# Side-chain swaps in a nanobody against Listeria ArsD

How do you grip a surface that mixes oily side chains with charged ones? Covering hydrophobic groups is usually favorable, but taking water away from a charge is costly unless a partner replaces it. That is the problem at this site on an ArsD family arsenic metallochaperone from Listeria. None of these nanobodies has been made or assayed, so every structure and binding effect is a prediction.

Target sequence: MIEITYFCLMNEQNENVEVMKSFMNTDFQEEYLKFYGKKVDMKLFAMEDSIEPFVENKKVYTELKLHGIKSLPILIVNNKLVAKEHFALVKILPEYLGNGLSIQSEE

Starting nanobody: QVQLQESGGGLVQTGGSLRLSCKASGRKFDALRMAWSRQAPGKQREFVASIIVFTDSTYYSGSVKGRFTVSRDNAKETVYLQMNDLKPEDSAVYYCAATRRYSSMSDLSAYDYWGRGTQVTVSS

Predicted structure:
Amino acid sequence: MIEITYFCLMNEQNENVEVMKSFMNTDFQEEYLKFYGKKVDMKLFAMEDSIEPFVENKKVYTELKLHGIKSLPILIVNNKLVAKEHFALVKILPEYLGNGLSIQSEE
Amino acid sequence: QVQLQESGGGLVQTGGSLRLSCKASGRKFDALRMAWSRQAPGKQREFVASIIVFTDSTYYSGSVKGRFTVSRDNAKETVYLQMNDLKPEDSAVYYCAATRRYSSMSDLSAYDYWGRGTQVTVSS
Repeated sequence: MIEITYFCLMNEQNENVEVMKSFMNTDFQEEYLKFYGKKVDMKLFAMEDSIEPFVENKKVYTELKLHGIKSLPILIVNNKLVAKEHFALVKILPEYLGNGLSIQSEE
Repeated sequence: QVQLQESGGGLVQTGGSLRLSCKASGRKFDALRMAWSRQAPGKQREFVASIIVFTDSTYYSGSVKGRFTVSRDNAKETVYLQMNDLKPEDSAVYYCAATRRYSSMSDLSAYDYWGRGTQVTVSS
């Protein structure tokens, strides 16, 4: 099982948010399980919706307590902080999902 | 549900100090953003100060900056407003407010939970 959680402030325009929303689609998660035999759990938390998830994840809590909200966005993969502040999900997610981003590709 | 209980209001002379307390219960204290607001007779309610509890990040209105300090005590699940160098213009009912959501620093409409208020009266 691969657990990917994106912690953010919901900004006016954010490519990472749109990428996360496309992968949170249940069709993607079901197709990923069919083709790779692994569950993937994709979550997005915006602090504008709730502060609580940011307090409950110890790594996110520690980062924000020490460095403030400017450390957002934060990407957690399998309970490990793998990116913060400045990153592109389209570049990072393939490292964890492999060719799962092209799950319908036969080539 | 969050329940808020203010205390510490009263009568004080110009130049004096008071400390208000707001005890929060019902939800994780660290997951709250809390604020103080005030309302004088005949005036609209105004933002005074706010704190994101777990980051300890604070913000103040221009009228109180440098005189008022907001702080927290996690063990007591309480936020404080230390008011120094009080002026007659600071006389108001002071309200504690809380939300579980991040919002702009001074937007009182973002706060879901409100206390009943405590009166502060500053005499000349």

Numbering runs sequentially along each chain, with no antibody scheme. Swapped residues always belong to the binder, and the residues they touch belong to the target. Each mutant is built on and compared with the incumbent, the best design so far.

## Aspartate 30 to serine, tyrosine 102 to isoleucine

Q: Asp30, in the binding loop CDR1, touches target Val55 and hydrogen-bonds to Tyr61. Tyr102, in CDR3, lies against Leu9, Met47, Glu48 and Ile69, with a backbone hydrogen bond to Met47. What do smaller residues do?

A: Computed binding goes down sharply, and no reliable binding position emerges. Either swap could be responsible.

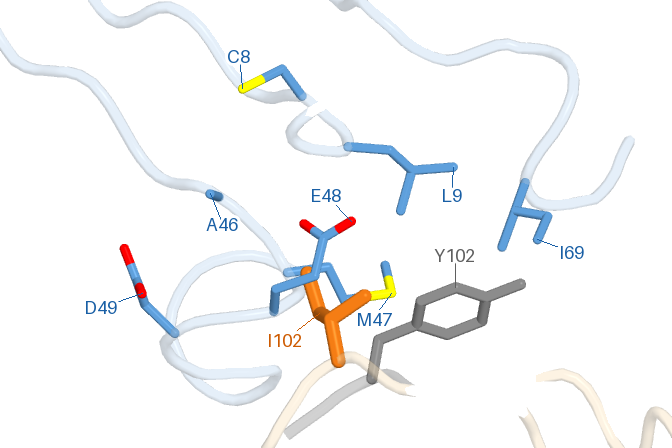
Tyrosine 102 to isoleucine, overlaid on the incumbent's pose, with the old side chain gray, the new orange, and target residues including Leu9 and Met47 blue. Throughout, dashed lines are the polar contacts of just the one model drawn; the text follows the consensus of the predictions, so the two can differ.

## Aspartate 30 to phenylalanine, tyrosine 102 to lysine

Q: What if a ring replaces the acid beside target Tyr61, and a positive charge replaces the ring beside Met47?

A: Predicted binding is far weaker. The complex is too uncertain to show why.

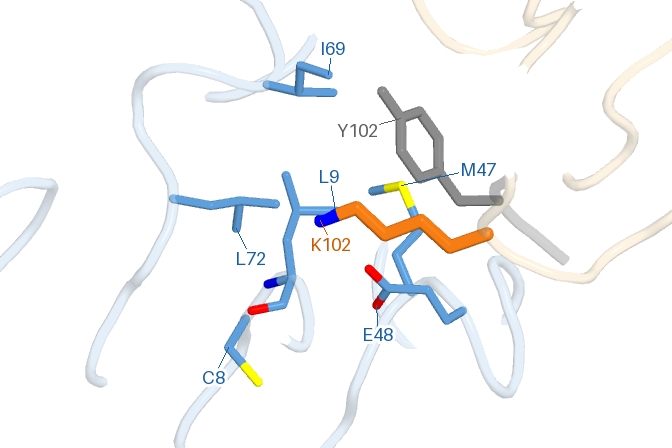
Tyrosine 102 to lysine, overlaid near target Leu9, Met47 and Glu48.

## Arginine 33 to serine, tyrosine 102 to tryptophan

Q: Arg33 in CDR1 only grazes target Ile51, while Tyr102 covers the Met47 patch. What comes of shrinking one and enlarging the other?

A: Computed binding holds steady, so the incumbent stays. Ser33 still grazes Ile51, and Trp102 keeps tyrosine's contacts except Ile69, suggesting room for a larger ring.

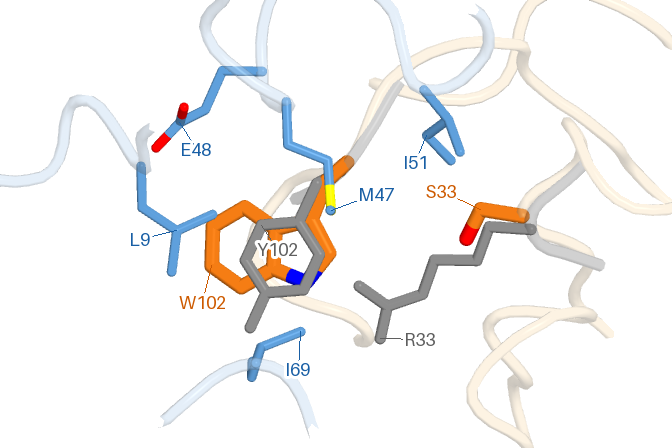
Arginine 33 to serine and tyrosine 102 to tryptophan, near target Met47 and Ile51.

## Aspartate 30 to threonine, tyrosine 102 to tryptophan

Q: What if that tryptophan comes with threonine replacing Asp30, the partner of target Val55 and Tyr61?

A: The mutant is predicted to bind far worse, with no dependable placement. Since tryptophan is tolerated in the previous mutant, suspicion falls on losing Asp30.

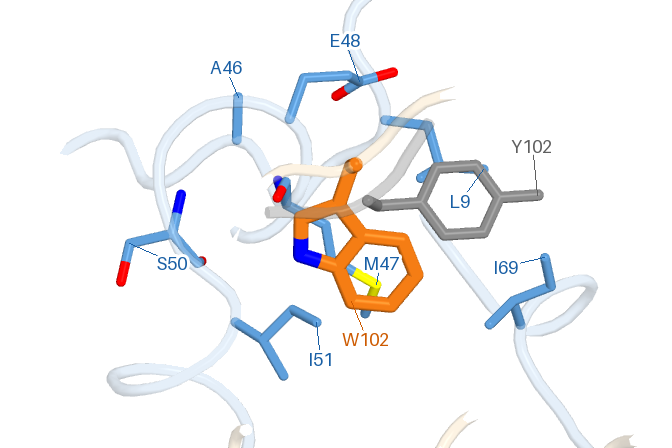
Tyrosine 102 to tryptophan, overlaid near target Leu9, Met47 and Ile69.

## Arginine 100 to glycine

Q: Arg100 in CDR3 hydrogen-bonds to target Ile51, backbone to backbone. What happens without its side chain?

A: Computed binding goes up, making this the incumbent. The backbone bond survives, while binder Arg27 loses its salt bridge to target Glu52. These contacts do not explain the gain.

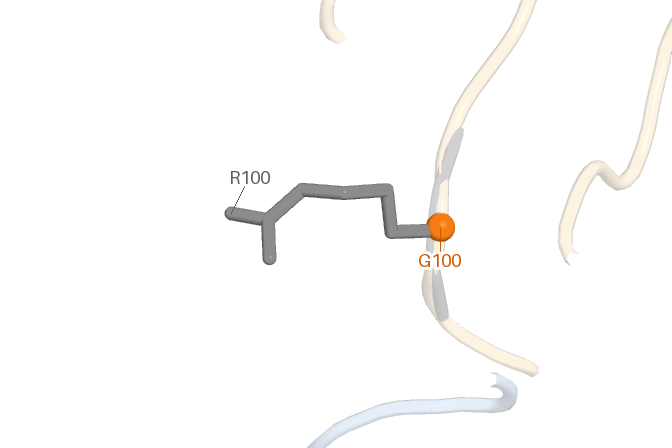
Arginine 100 to glycine, with no target residue close enough to draw.

## Glycine 100 to aspartate

Q: Gly100 now holds that bond to target Ile51. Does adding an acid matter?

A: Predicted binding is about the same, and glycine stays. Asp100 makes the same bond, which needs no particular side chain.

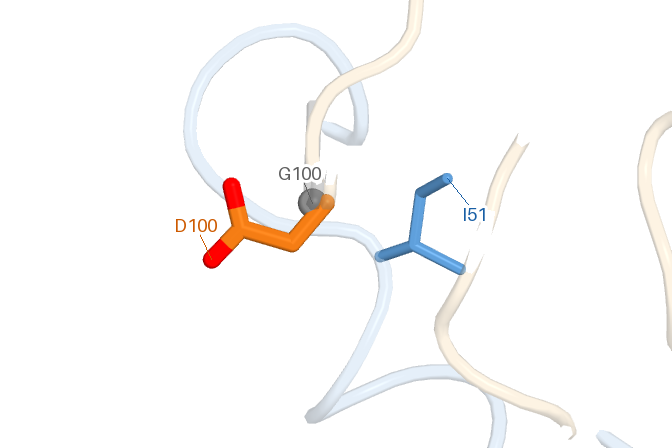
Glycine 100 to aspartate, beside target Ile51.

## Aspartate 30 to glutamate, arginine 33 to glutamine

Q: Asp30 meets target Val55 and Tyr61, and Arg33 brushes Ile51. How do a longer acid and a neutral amide fare?

A: The pair is expected to enhance affinity, and both swaps carry forward. Glu30 rests against Tyr61, without the hydrogen bond or Val55 contact, and Gln33 still brushes Ile51. Neither change clearly accounts for the improvement.

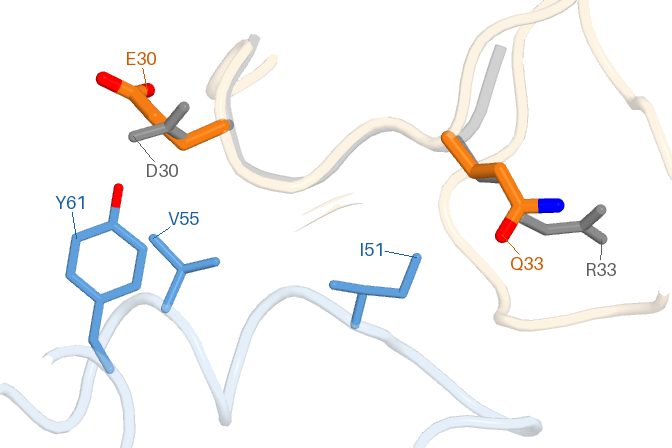
Aspartate 30 to glutamate and arginine 33 to glutamine, near target Ile51, Val55 and Tyr61.

## Glycine 100 to threonine, arginine 101 to aspartate

Q: Gly100 bonds to target Ile51, and its CDR3 neighbor Arg101 lies against Glu48 and Asp49. What follows from branching at one and charge reversal at the other?

A: Predicted binding is much weaker, with no trustworthy arrangement. Repulsion between Asp101 and the two target acids is plausible, though threonine may contribute.

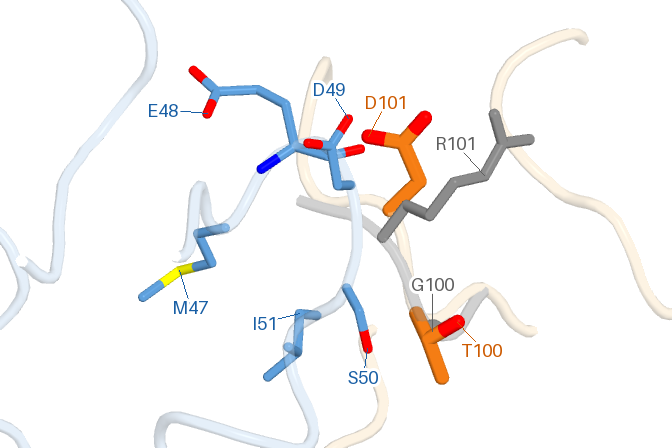
Glycine 100 to threonine and arginine 101 to aspartate, overlaid near target Glu48, Asp49 and Ile51.

## Glutamate 30 to lysine, arginine 101 to leucine

Q: Glu30 touches target Tyr61, and Arg101 touches Glu48 and Asp49. What if the first turns positive and the second oily?

A: This is predicted to diminish binding greatly, leaving the placement unresolved. Both original charges may matter, but their effects cannot be separated here.

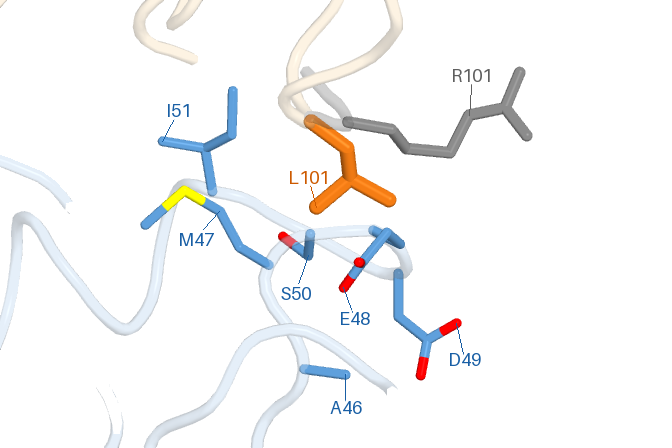
Arginine 101 to leucine, overlaid near target Glu48 and Asp49.

## Phenylalanine 54 to asparagine, glycine 100 to asparagine

Q: Binder Phe54, in CDR2, nestles among target Met47, Ile51, Val55, Tyr61 and Leu64, while Gly100 bonds to Ile51. What does asparagine do at both?

A: Computed binding goes down steeply, and no convincing complex forms. Position 100 accepts the similarly shaped aspartate, so the likelier cause is a small polar group at 54 facing a hydrophobic patch.

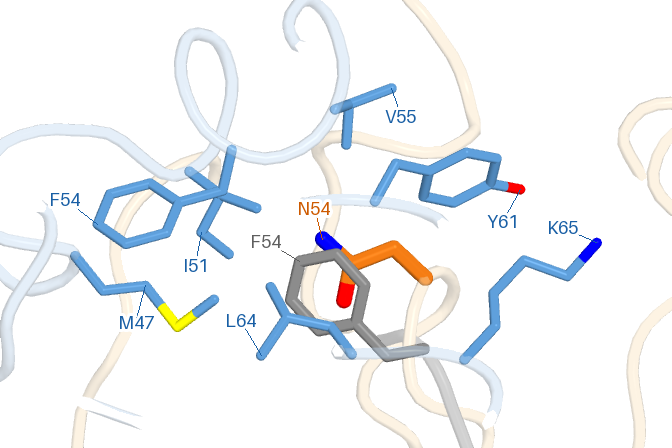
Phenylalanine 54 to asparagine, near target Val55, Tyr61 and Leu64.

## Phenylalanine 54 to methionine, threonine 55 to leucine

Q: Binder Phe54 occupies that patch, while neighboring Thr55 hardly reaches target Leu64. How do two nonaromatic, oily side chains compare?

A: The mutant is predicted to bind better and becomes the incumbent. Met54 touches the target's own Phe54, Val55, Tyr61 and Leu64, and makes a backbone hydrogen bond to Lys65. Leu55 reaches Leu64 and Ile69. Binder Glu30 also gains Val55 contact and a salt bridge to Lys65. Better hydrophobic fit and charge pairing may both help, though neither swap can claim the credit alone.

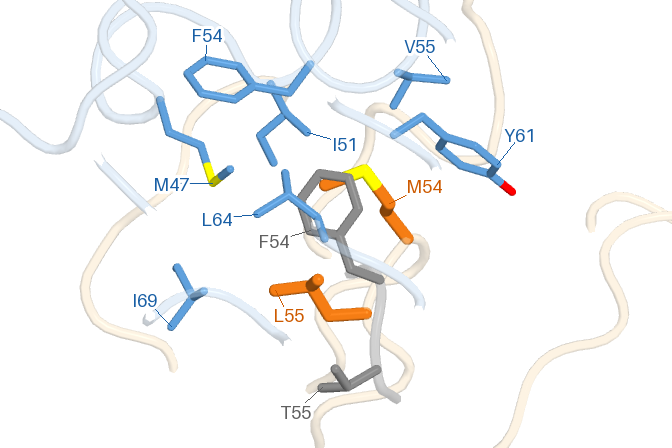
Phenylalanine 54 to methionine and threonine 55 to leucine, near target Tyr61, Leu64 and Ile69.

## Alanine 31 to serine, arginine 101 to phenylalanine

Q: Ala31 in CDR1 sits against target Glu52, and Arg101 against Glu48 and Asp49. What do a hydroxyl and a ring bring?

A: They are expected to reduce affinity severely. The binder shifts, leaving Ser31 skimming Val19 and Phe101 skimming Ser22 and Asn25. The salt bridge to target Lys65 disappears, as do Leu55's contact with Ile69 and Tyr102's with Glu48. Arginine may help anchor the binder at the acidic loop.

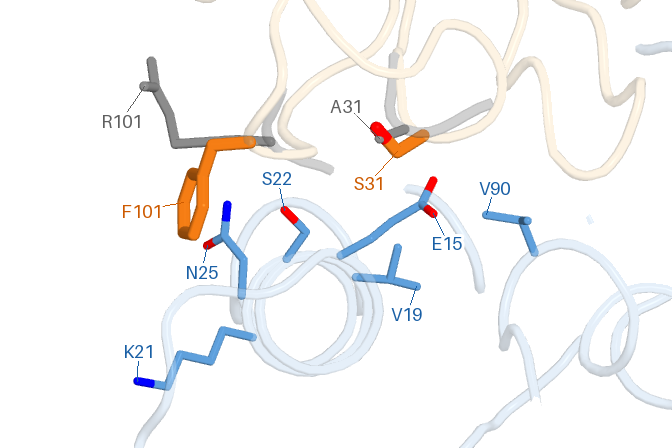
Alanine 31 to serine and arginine 101 to phenylalanine, with the old binder overlaid on the new pose near target Val19, Ser22 and Asn25.

## Methionine 54 to leucine

Q: Met54 contacts target Phe54, Val55, Tyr61, Leu64 and Lys65. Does branched leucine change things?

A: Computed binding barely moves, and methionine stays. Leu54 touches Ile51, Val55 and Tyr61, while binder Leu55 loses Leu64. The patch seems to accept several hydrophobic shapes.

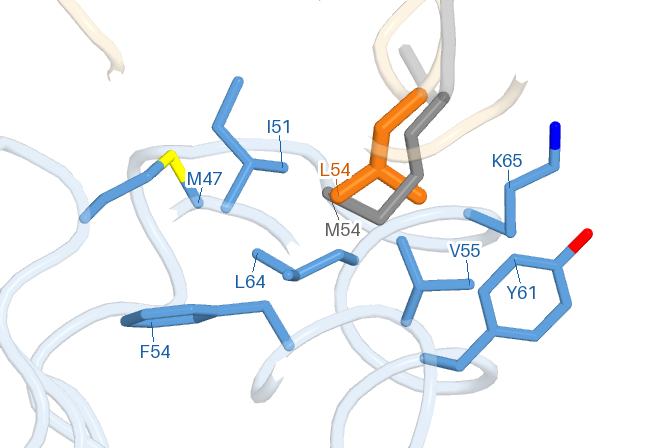
Methionine 54 to leucine, near target Ile51, Val55 and Tyr61.

## Alanine 31 to serine

Q: Ala31 touches target Glu52. What does serine do by itself?

A: Predicted affinity is essentially unchanged, so alanine remains. Ser31 keeps the contact, which points to the swap at 101 as the cause of the earlier shift.

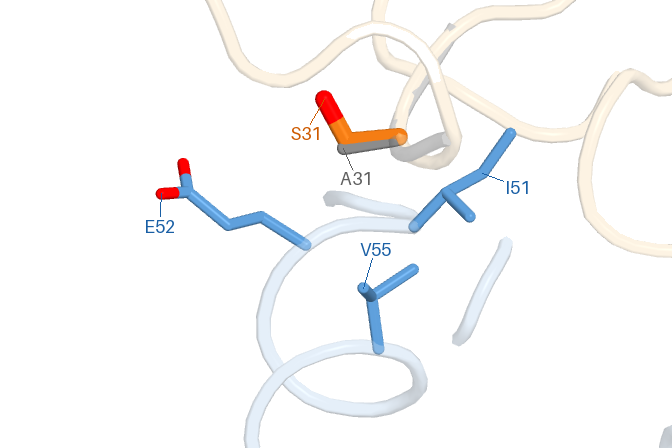
Alanine 31 to serine, beside target Glu52.

## Alanine 31 to isoleucine, leucine 32 to proline

Q: Ala31 meets target Glu52, and Leu32 only just reaches Ile51. How does CDR1 respond to added bulk and rigidity?

A: Predicted binding is far weaker, with no credible docking. Isoleucine may crowd the interface, or proline may distort the loop.

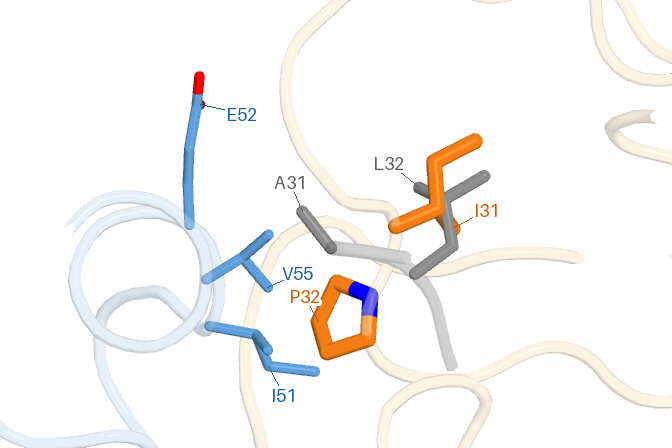
Alanine 31 to isoleucine and leucine 32 to proline, overlaid near target Ile51 and Glu52.

## Leucine 55 to isoleucine, glycine 100 to arginine

Q: Leu55 touches target Leu64 and Ile69, and Gly100 bonds to Ile51. What comes of reshaping one and restoring arginine at the other?

A: Computed binding stays level, and neither swap is kept. Ile55 retains only Leu64, Arg100 preserves the backbone bond, and binder Lys28 gains contact with target Val55. Glycine's earlier advantage may depend on context.

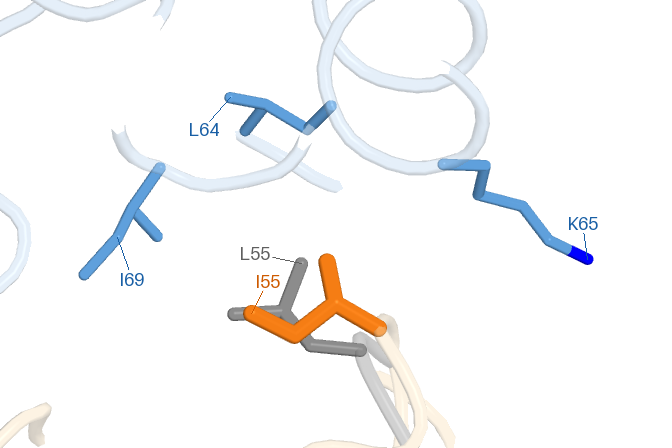
Leucine 55 to isoleucine, near target Leu64, Lys65 and Ile69.

## Tyrosine 102 to arginine

Q: Tyr102 covers target Leu9, Met47, Glu48 and Ile69. What happens with arginine instead?

A: The mutant is predicted to bind about as well, and tyrosine stays. Arg102 touches Leu9, Met47 and Ile51 and keeps the backbone bond to Met47, though binder Leu55 loses Leu64. A long side chain can apparently stand in for the ring.

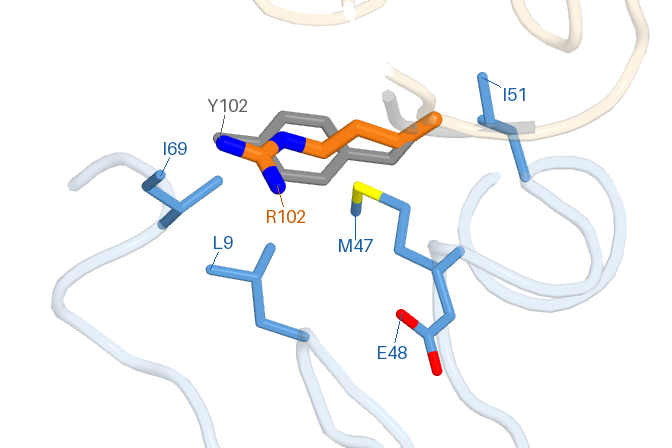
Tyrosine 102 to arginine, near target Leu9, Met47 and Ile51.

## What this target wants

The best design carries Glu30, Gln33, Met54, Leu55 and Gly100, and is predicted to bind far better than the start.

Final sequence: QVQLQESGGGLVQTGGSLRLSCKASGRKFEALQMAWSRQAPGKQREFVASIIVMLDSTYYSGSVKGRFTVSRDNAKETVYLQMNDLKPEDSAVYYCAATGRYSSMSDLSAYDYWGRGTQVTVSS

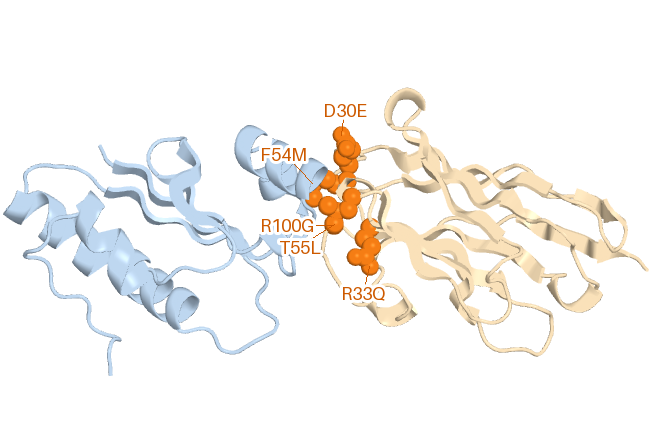
The final complex, with the target pale blue, the binder pale orange and the changed side chains as orange spheres.

The predictions favor hydrophobic residues at binder positions 54 and 55, facing target Val55, Tyr61, Leu64 and Ile69. They also favor two charges: an acid at 30, by target Tyr61 and Lys65, and arginine at 101, by Glu48 and Asp49. Every mutant lacking either charge has much weaker computed binding, although each also carries a second swap.

CDR3 adds backbone hydrogen bonds from positions 100 and 102 to target Ile51 and Met47. Glycine or aspartate suits 100, while 102 accepts large side chains such as tyrosine, tryptophan or arginine. The predictions favor keeping 31 small and, on the evidence of paired swaps, avoiding proline at 32 and a small polar residue at 54.